How does a binder grip a surface that is acidic, greasy and basic by turns? This site on Rv0095c, a putative uncharacterized protein of Mycobacterium tuberculosis, combines carboxylates, hydrophobic side chains and arginines, mostly on helices. Our binder is a nanobody. Every structure and binding outcome here comes from computer prediction, with nothing measured.

Target sequence: MLANSREELVEVFDALDADLDRLDEVSFEVLSTPERLRSLERLECLARRLPAAQHTLINQLDTQASEEELGGTLCCALANRLRITKPEAGRRSAEAKP

Starting nanobody: QVQLQESGGGLVQPGGSLRLSCAASGFRIRHAIMSWVRQAPGEGREWVSYIDVANGDIYYADSVKGRFTIARDNVKNTLYLLMDSLKSDDTAVYYCARIKRSLFSDDPRLGRAVWGQGTQVTVSS

This is the structural model for those sequences.
Amino acid sequence: MLANSREELVEVFDALDADLDRLDEVSFEVLSTPERLRSLERLECLARRLPAAQHTLINQLDTQASEEELGGTLCCALANRLRITKPEAGRRSAEAKP
Amino acid sequence: QVQLQESGGGLVQPGGSLRLSCAASGFRIRHAIMSWVRQAPGEGREWVSYIDVANGDIYYADSVKGRFTIARDNVKNTLYLLMDSLKSDDTAVYYCARIKRSLFSDDPRLGRAVWGQGTQVTVSS
Repeated sequence: MLANSREELVEVFDALDADLDRLDEVSFEVLSTPERLRSLERLECLARRLPAAQHTLINQLDTQASEEELGGTLCCALANRLRITKPEAGRRSAEAKP
Repeated sequence: QVQLQESGGGLVQPGGSLRLSCAASGFRIRHAIMSWVRQAPGEGREWVSYIDVANGDIYYADSVKGRFTIARDNVKNTLYLLMDSLKSDDTAVYYCARIKRSLFSDDPRLGRAVWGQGTQVTVSS
């Protein structure tokens, strides 16, 4: 099963970046209070979807990368690369397990 | 639509100072890798400085270290290059750029960039 080409992965991240850029520039002034509340709910749901992609990547790193490639343990590599604490890296690693 | 507009260039004497500005629209600079690149007549482009939002790192080319300062104003959505102790070798068109980090390299200079129109800096000797 060939998932995606390198070019296709770039296109996916480019599209996400473009949409987030636009979201940062929109105004919610035209929305009523109930519509603003529904917008917040939608953003929360979107935010909960990102961890799925992170979990996939973390699982692949955990199963396929050597400590030499990572420059240390998985937890330390995640903490350093993502600029998060080691406890947070541990939580994300645990949440990513099947 | 992503747009970058540079301003603040001009003619200065050696030893003088300039502040370049880059107004960004269509995205927030606080979420981006932002950079200054210059191109002297008849030469290739030279990376002058960048600021990497992911890790807070700031890069300066050796030729400008200690003389130039990159800064950003997230409220005005504007990137700055503060240039002191200007030399004739600094004469160039200066471009502001937003860099999209490559999935295939850690070097921001190998990423893809969206460029502004440029602003001319001329240091007369």

Numbering runs sequentially along each chain, without an antibody scheme. Initially, the binder's CDR1 meets target Asp21, Asp24 and Glu25, and CDR2 touches target Arg83. CDR3 reaches target residues from Arg6 to Asp21, as well as Arg81. Each variant is built on the template, the best design so far, and compared with it.

Problem: Binder Leu103, in CDR3, rests against target Leu9, Val10 and Phe13. What does L103I do?

Solution: Predicted affinity is about the same, and the template stays. Ile103 retains only Phe13, while binder Asn55 gains a hydrogen bond to target Arg83 and binder Lys100 a salt bridge to target Asp14. These may offset the lost packing.

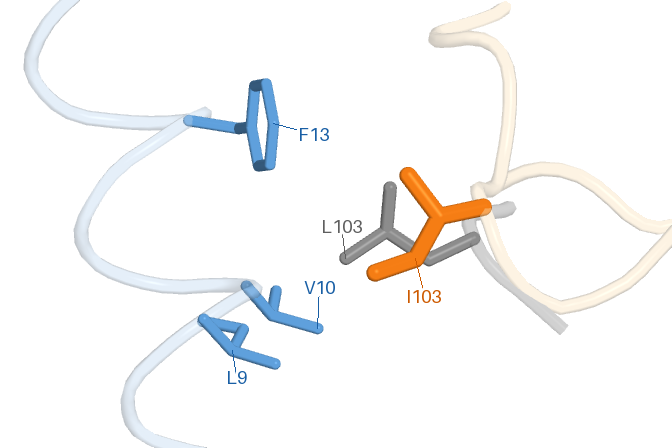
L103I beside target Leu9, Val10 and Phe13, with the old side chain gray, the new one orange and target residues blue. Throughout, dashed lines are the polar contacts of just the one model drawn; the text follows the consensus of the predictions, so the two can differ.

Problem: Binder Arg98, in CDR3, forms a salt bridge with target Asp21. How does R98K fare?

Solution: The variant ties in silico, so Arg98 remains. Lysine makes the same bridge, suggesting that either positive group serves.

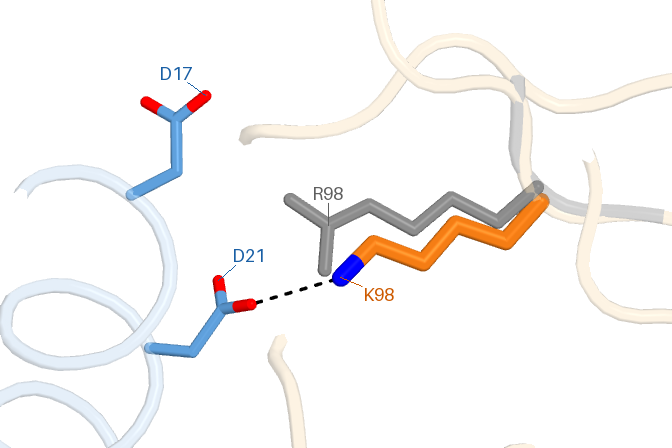
R98K with target Asp17 and Asp21.

Problem: Binder Asn55, in CDR2, lies against Arg83 in a target loop. What follows from the longer amide of N55Q?

Solution: Predicted binding hardly moves, and Asn55 stays. Gln55 makes a backbone hydrogen bond with Arg83. Binder Gly26 and Phe27 gain backbone hydrogen bonds with target Glu25 as binder Arg28 loses its bridge there, plausibly an even trade.

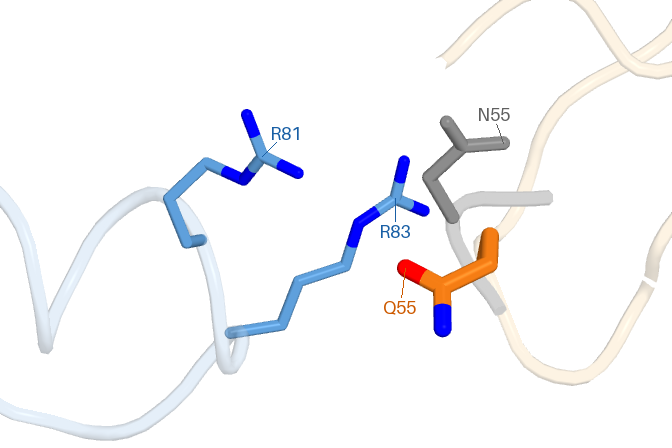
N55Q with target Arg81 and Arg83.

Problem: Binder Gly26, in CDR1, only grazes target Asp21 and Glu25. What happens with G26Y?

Solution: This mutation is expected to enhance affinity, and the variant becomes the template. Tyr26 also just brushes those residues, so its contacts do not explain the gain. Replacing a flexible glycine may steady the loop.

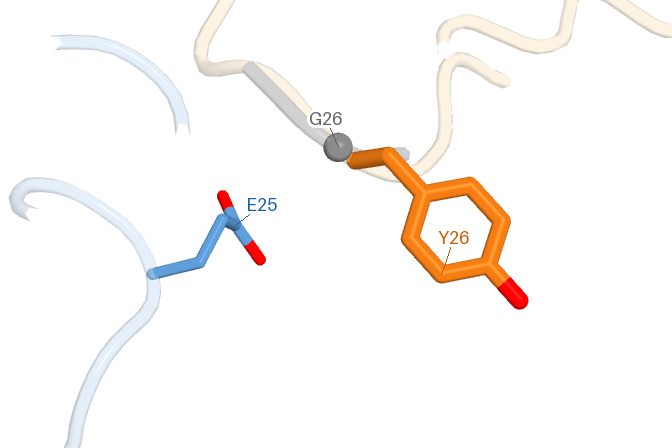
G26Y with target Glu25.

Problem: Binder Tyr26 skims target Asp21 and Glu25, binder Asn55 touches target Arg83, and CDR3's Phe104 leans on target Arg6 and Val10. What about Y26G/N55D/F104L?

Solution: The predicted loss is large, and the template stands. The variant cannot be placed on the target with confidence, so its contacts are unreadable. It reverses an earlier gain, adds a charge and shrinks a hydrophobic side chain, but we cannot apportion the blame.

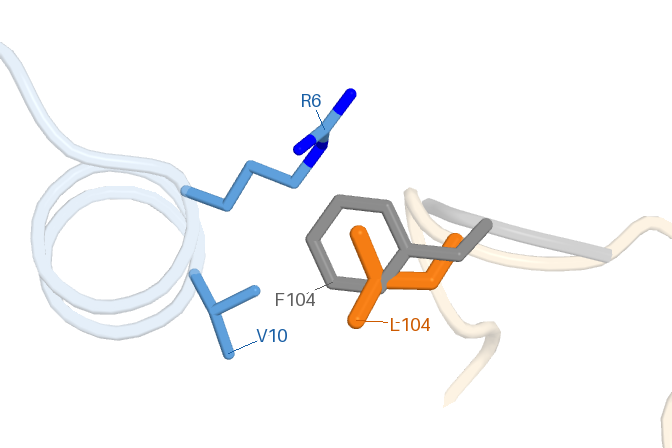
F104L, one of the combined mutations, with target Arg6 and Val10.

Problem: Binder Ala32, in CDR1, has no consistent contact with the target. What does the hydroxyl of A32S change?

Solution: Expected affinity stays level, and Ala32 is kept. Ser32 finds no partner on the target either. The template's salt bridges from binder Arg28 to target Glu25 and binder Arg30 to target Asp24 disappear, hinting that neither is essential.

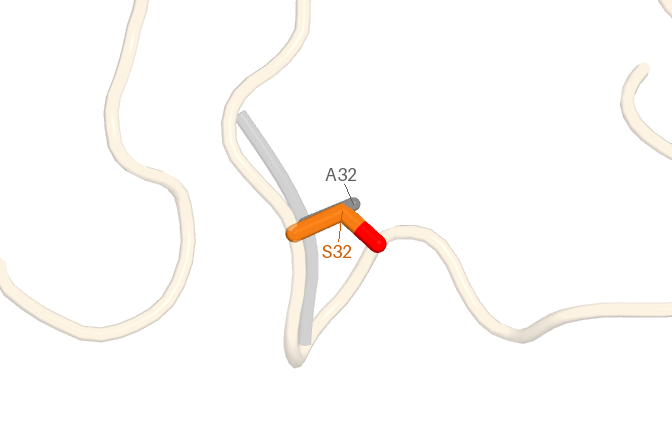
A32S, with no target residue near enough to draw.

Problem: Binder Asn55 offers target Arg83 a small polar side chain. How does the large ring of N55W compare?

Solution: It is a comparable predicted binder, so the template is unchanged. Trp55 covers target Leu82 and Arg83 and makes a backbone hydrogen bond with the latter. Binder Arg30 loses its bridge to target Asp24, which might offset the added contact.

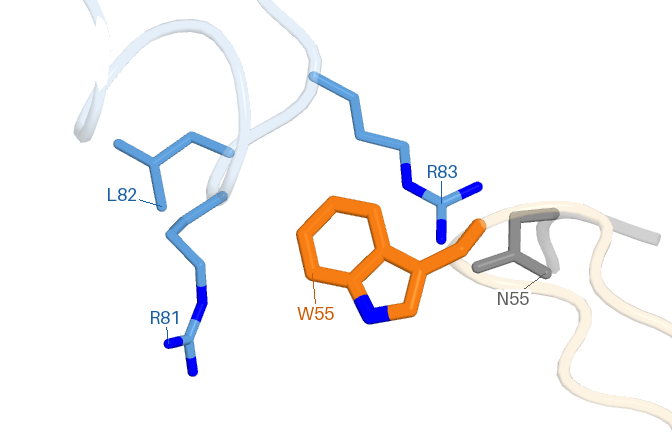
N55W with target Arg81, Leu82 and Arg83.

Problem: In the binder, Arg28 touches target Asp24 and pairs with Glu25, Asn55 meets target Arg83, and CDR3's Lys100 pairs with target Asp14. Where does R28Y/N55W/K100Y land?

Solution: It performs much like the template in silico and is not carried forward. Tyr28 lies against target Asp24 with a backbone hydrogen bond, and Trp55 repeats its contacts with Leu82 and Arg83. Tyr100 touches target Asp17 and hydrogen-bonds to Asp21.

Elsewhere, binder Val2 replaces Phe27 against target Asp21, binder Tyr26 settles on target Glu25, and binder Arg30 loses its bridge. Packing and hydrogen bonds seem to substitute for charge pairs without net benefit.

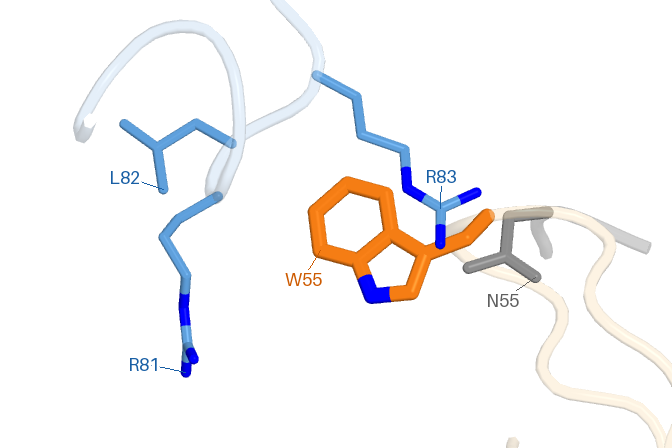
N55W within the combined variant, with target Arg81, Leu82 and Arg83.

Problem: Binder Asn55 still sits against the positive target Arg83. What does N55D do alone?

Solution: The variant is predicted to bind more weakly and is set aside. Asp55 holds no stable target contact, despite the opposite charges. Binder Ala54 instead meets Arg83, with a backbone hydrogen bond, while binder Lys100 gains a bridge to target Asp17 and binder Arg30 loses its own to Asp24. Perhaps the short carboxylate cannot pair well enough to repay the cost of shedding water.

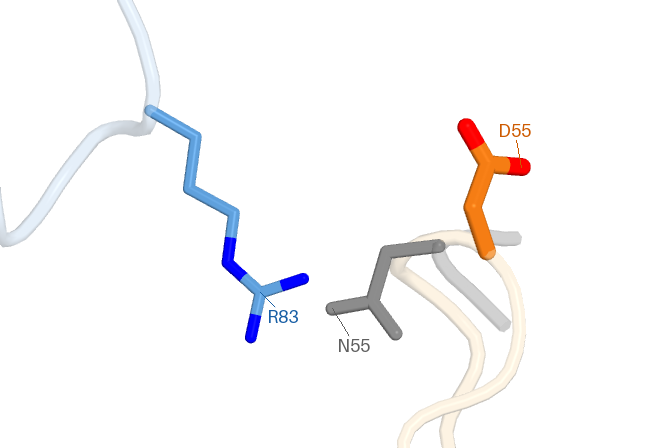
N55D with target Arg83.

Problem: Binder Arg28, in CDR1, contacts target Asp24 and bridges to Glu25. What is the effect of R28K?

Solution: There is no clear predicted change, and Arg28 stays. Lys28 touches both acids and preserves the bridge. Binder Asn55 gains a backbone hydrogen bond with target Arg83, while binder Asp57 loses its salt bridge there. With tyrosine also tolerated in combination, position 28 appears permissive.

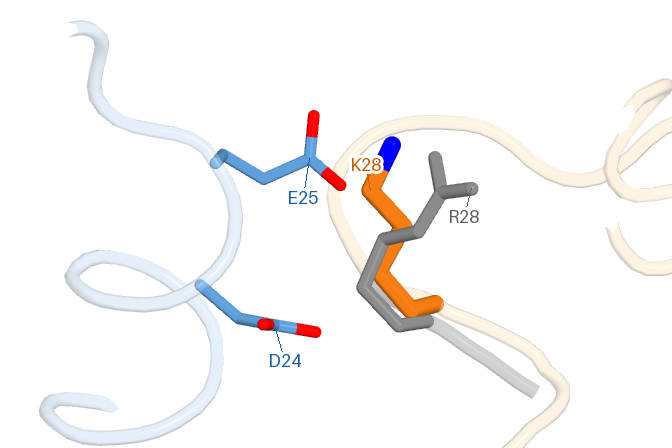
R28K with target Asp24 and Glu25.

Problem: Binder Lys100 pairs with target Asp14. What comes of the broader charged group in K100R?

Solution: Modelled affinity is similar, so Lys100 remains. Arg100 lies along target Asp17 and bridges to Asp17 and Asp21, while binder Arg30 and His31 lose their polar links to target Asp24. The row of acids seems to offer alternative partners of similar overall worth.

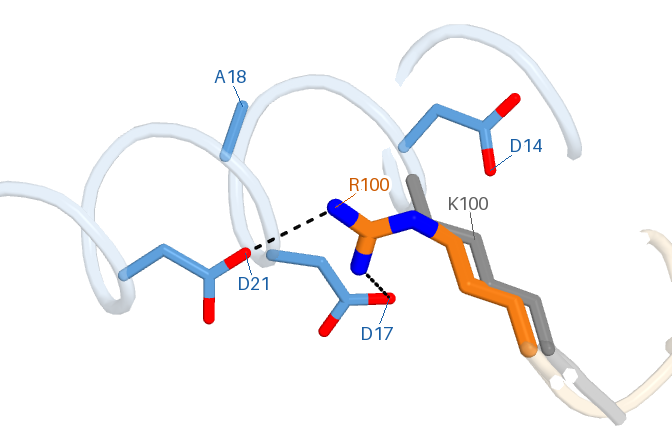
K100R with target Asp14, Asp17, Ala18 and Asp21.

Problem: Binder Val53 and Ala54 in CDR2, and Leu110 in CDR3, lack lasting target contacts. How does V53L/A54E/L110K fare?

Solution: It slightly outperforms the template in silico and replaces it. None of the new residues engages the target steadily, and binder His31 loses its hydrogen bond to target Asp24. The contacts leave this small gain unexplained, and no single mutation can claim it.

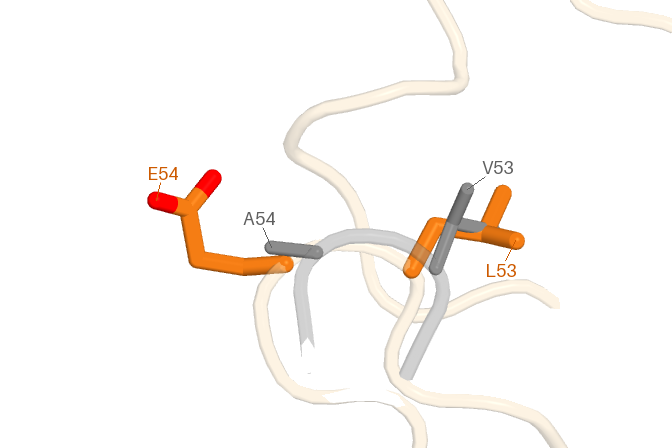
V53L and A54E, with no target residue near enough to draw.

Problem: Binder Asn55, now following Leu53 and Glu54, still touches target Arg83. What does N55W do in this setting?

Solution: The variant is predicted to bind more tightly and becomes the template. Trp55 spreads across target Leu82 and Arg83, whose hydrocarbon and flat cationic groups can suit an indole ring. Since the same mutation is neutral on the earlier template, its value appears to depend on context. Here binder Arg30 keeps its bridge, and the new neighbours may position the ring differently, but neither explanation is established.

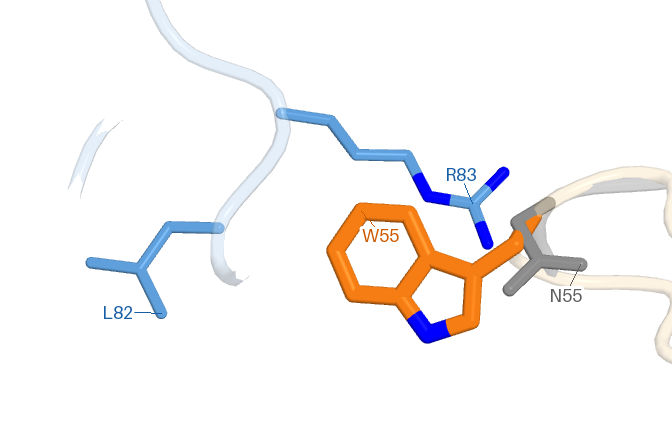
N55W with target Leu82 and Arg83.

Problem: Binder Phe104 rests on target Arg6 and Val10. What happens when F104E puts an acid near that arginine?

Solution: The result is a poorer predicted binder, so Phe104 stays. Glu104 only grazes Arg6 and loses Val10. This patch probably rewards nonpolar coverage more than an opposite charge.

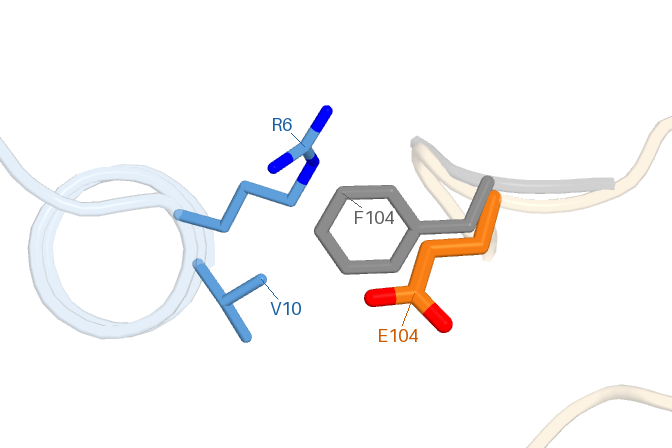
F104E with target Arg6 and Val10.

The best design overall carries G26Y/V53L/A54E/N55W/L110K. It is a far better predicted binder than the starting nanobody, although its interface is modelled with only moderate confidence.

Final nanobody: QVQLQESGGGLVQPGGSLRLSCAASYFRIRHAIMSWVRQAPGEGREWVSYIDLEWGDIYYADSVKGRFTIARDNVKNTLYLLMDSLKSDDTAVYYCARIKRSLFSDDPRKGRAVWGQGTQVTVSS

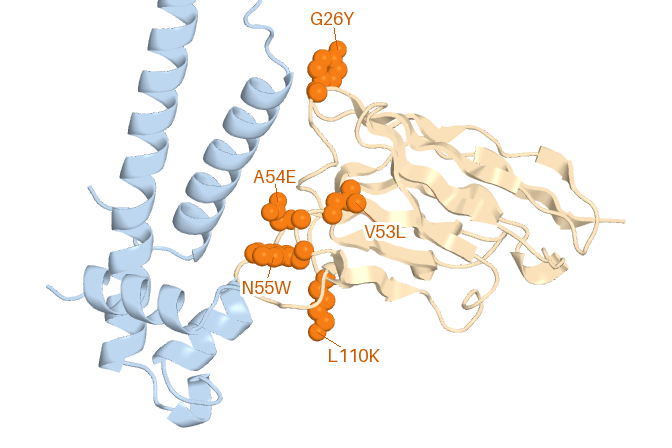
The final complex, with the target pale blue, the binder pale orange and side chains that differ from the start as orange spheres.

What, then, does this target want? The predictions favor nonpolar contacts supported by complementary charges. Binder Leu103 and Phe104 cover the patch formed by target Arg6, Leu9, Val10 and Phe13, with isoleucine tolerated at 103. Tryptophan at binder position 55 covers target Leu82 and Arg83, though its benefit appears only alongside V53L/A54E/L110K. In CDR1, Phe27 rests on target Asp21, and tyrosine is preferred to glycine at 26 despite little direct contact.

Positive binder residues face the target's acids: Lys100 and Arg112 meet Asp14, Arg98 meets Asp21, Arg30 meets Asp24, and Arg28 meets Glu25. Binder Asp57 and Asp106 answer target Arg83 and Arg81, respectively. Exchanging lysine and arginine at 28, 98 or 100 brings no predicted gain. The predictions argue against aspartate at binder position 55 and glutamate at 104, where a nearby target arginine does not guarantee a salt bridge and an aromatic side chain is favored.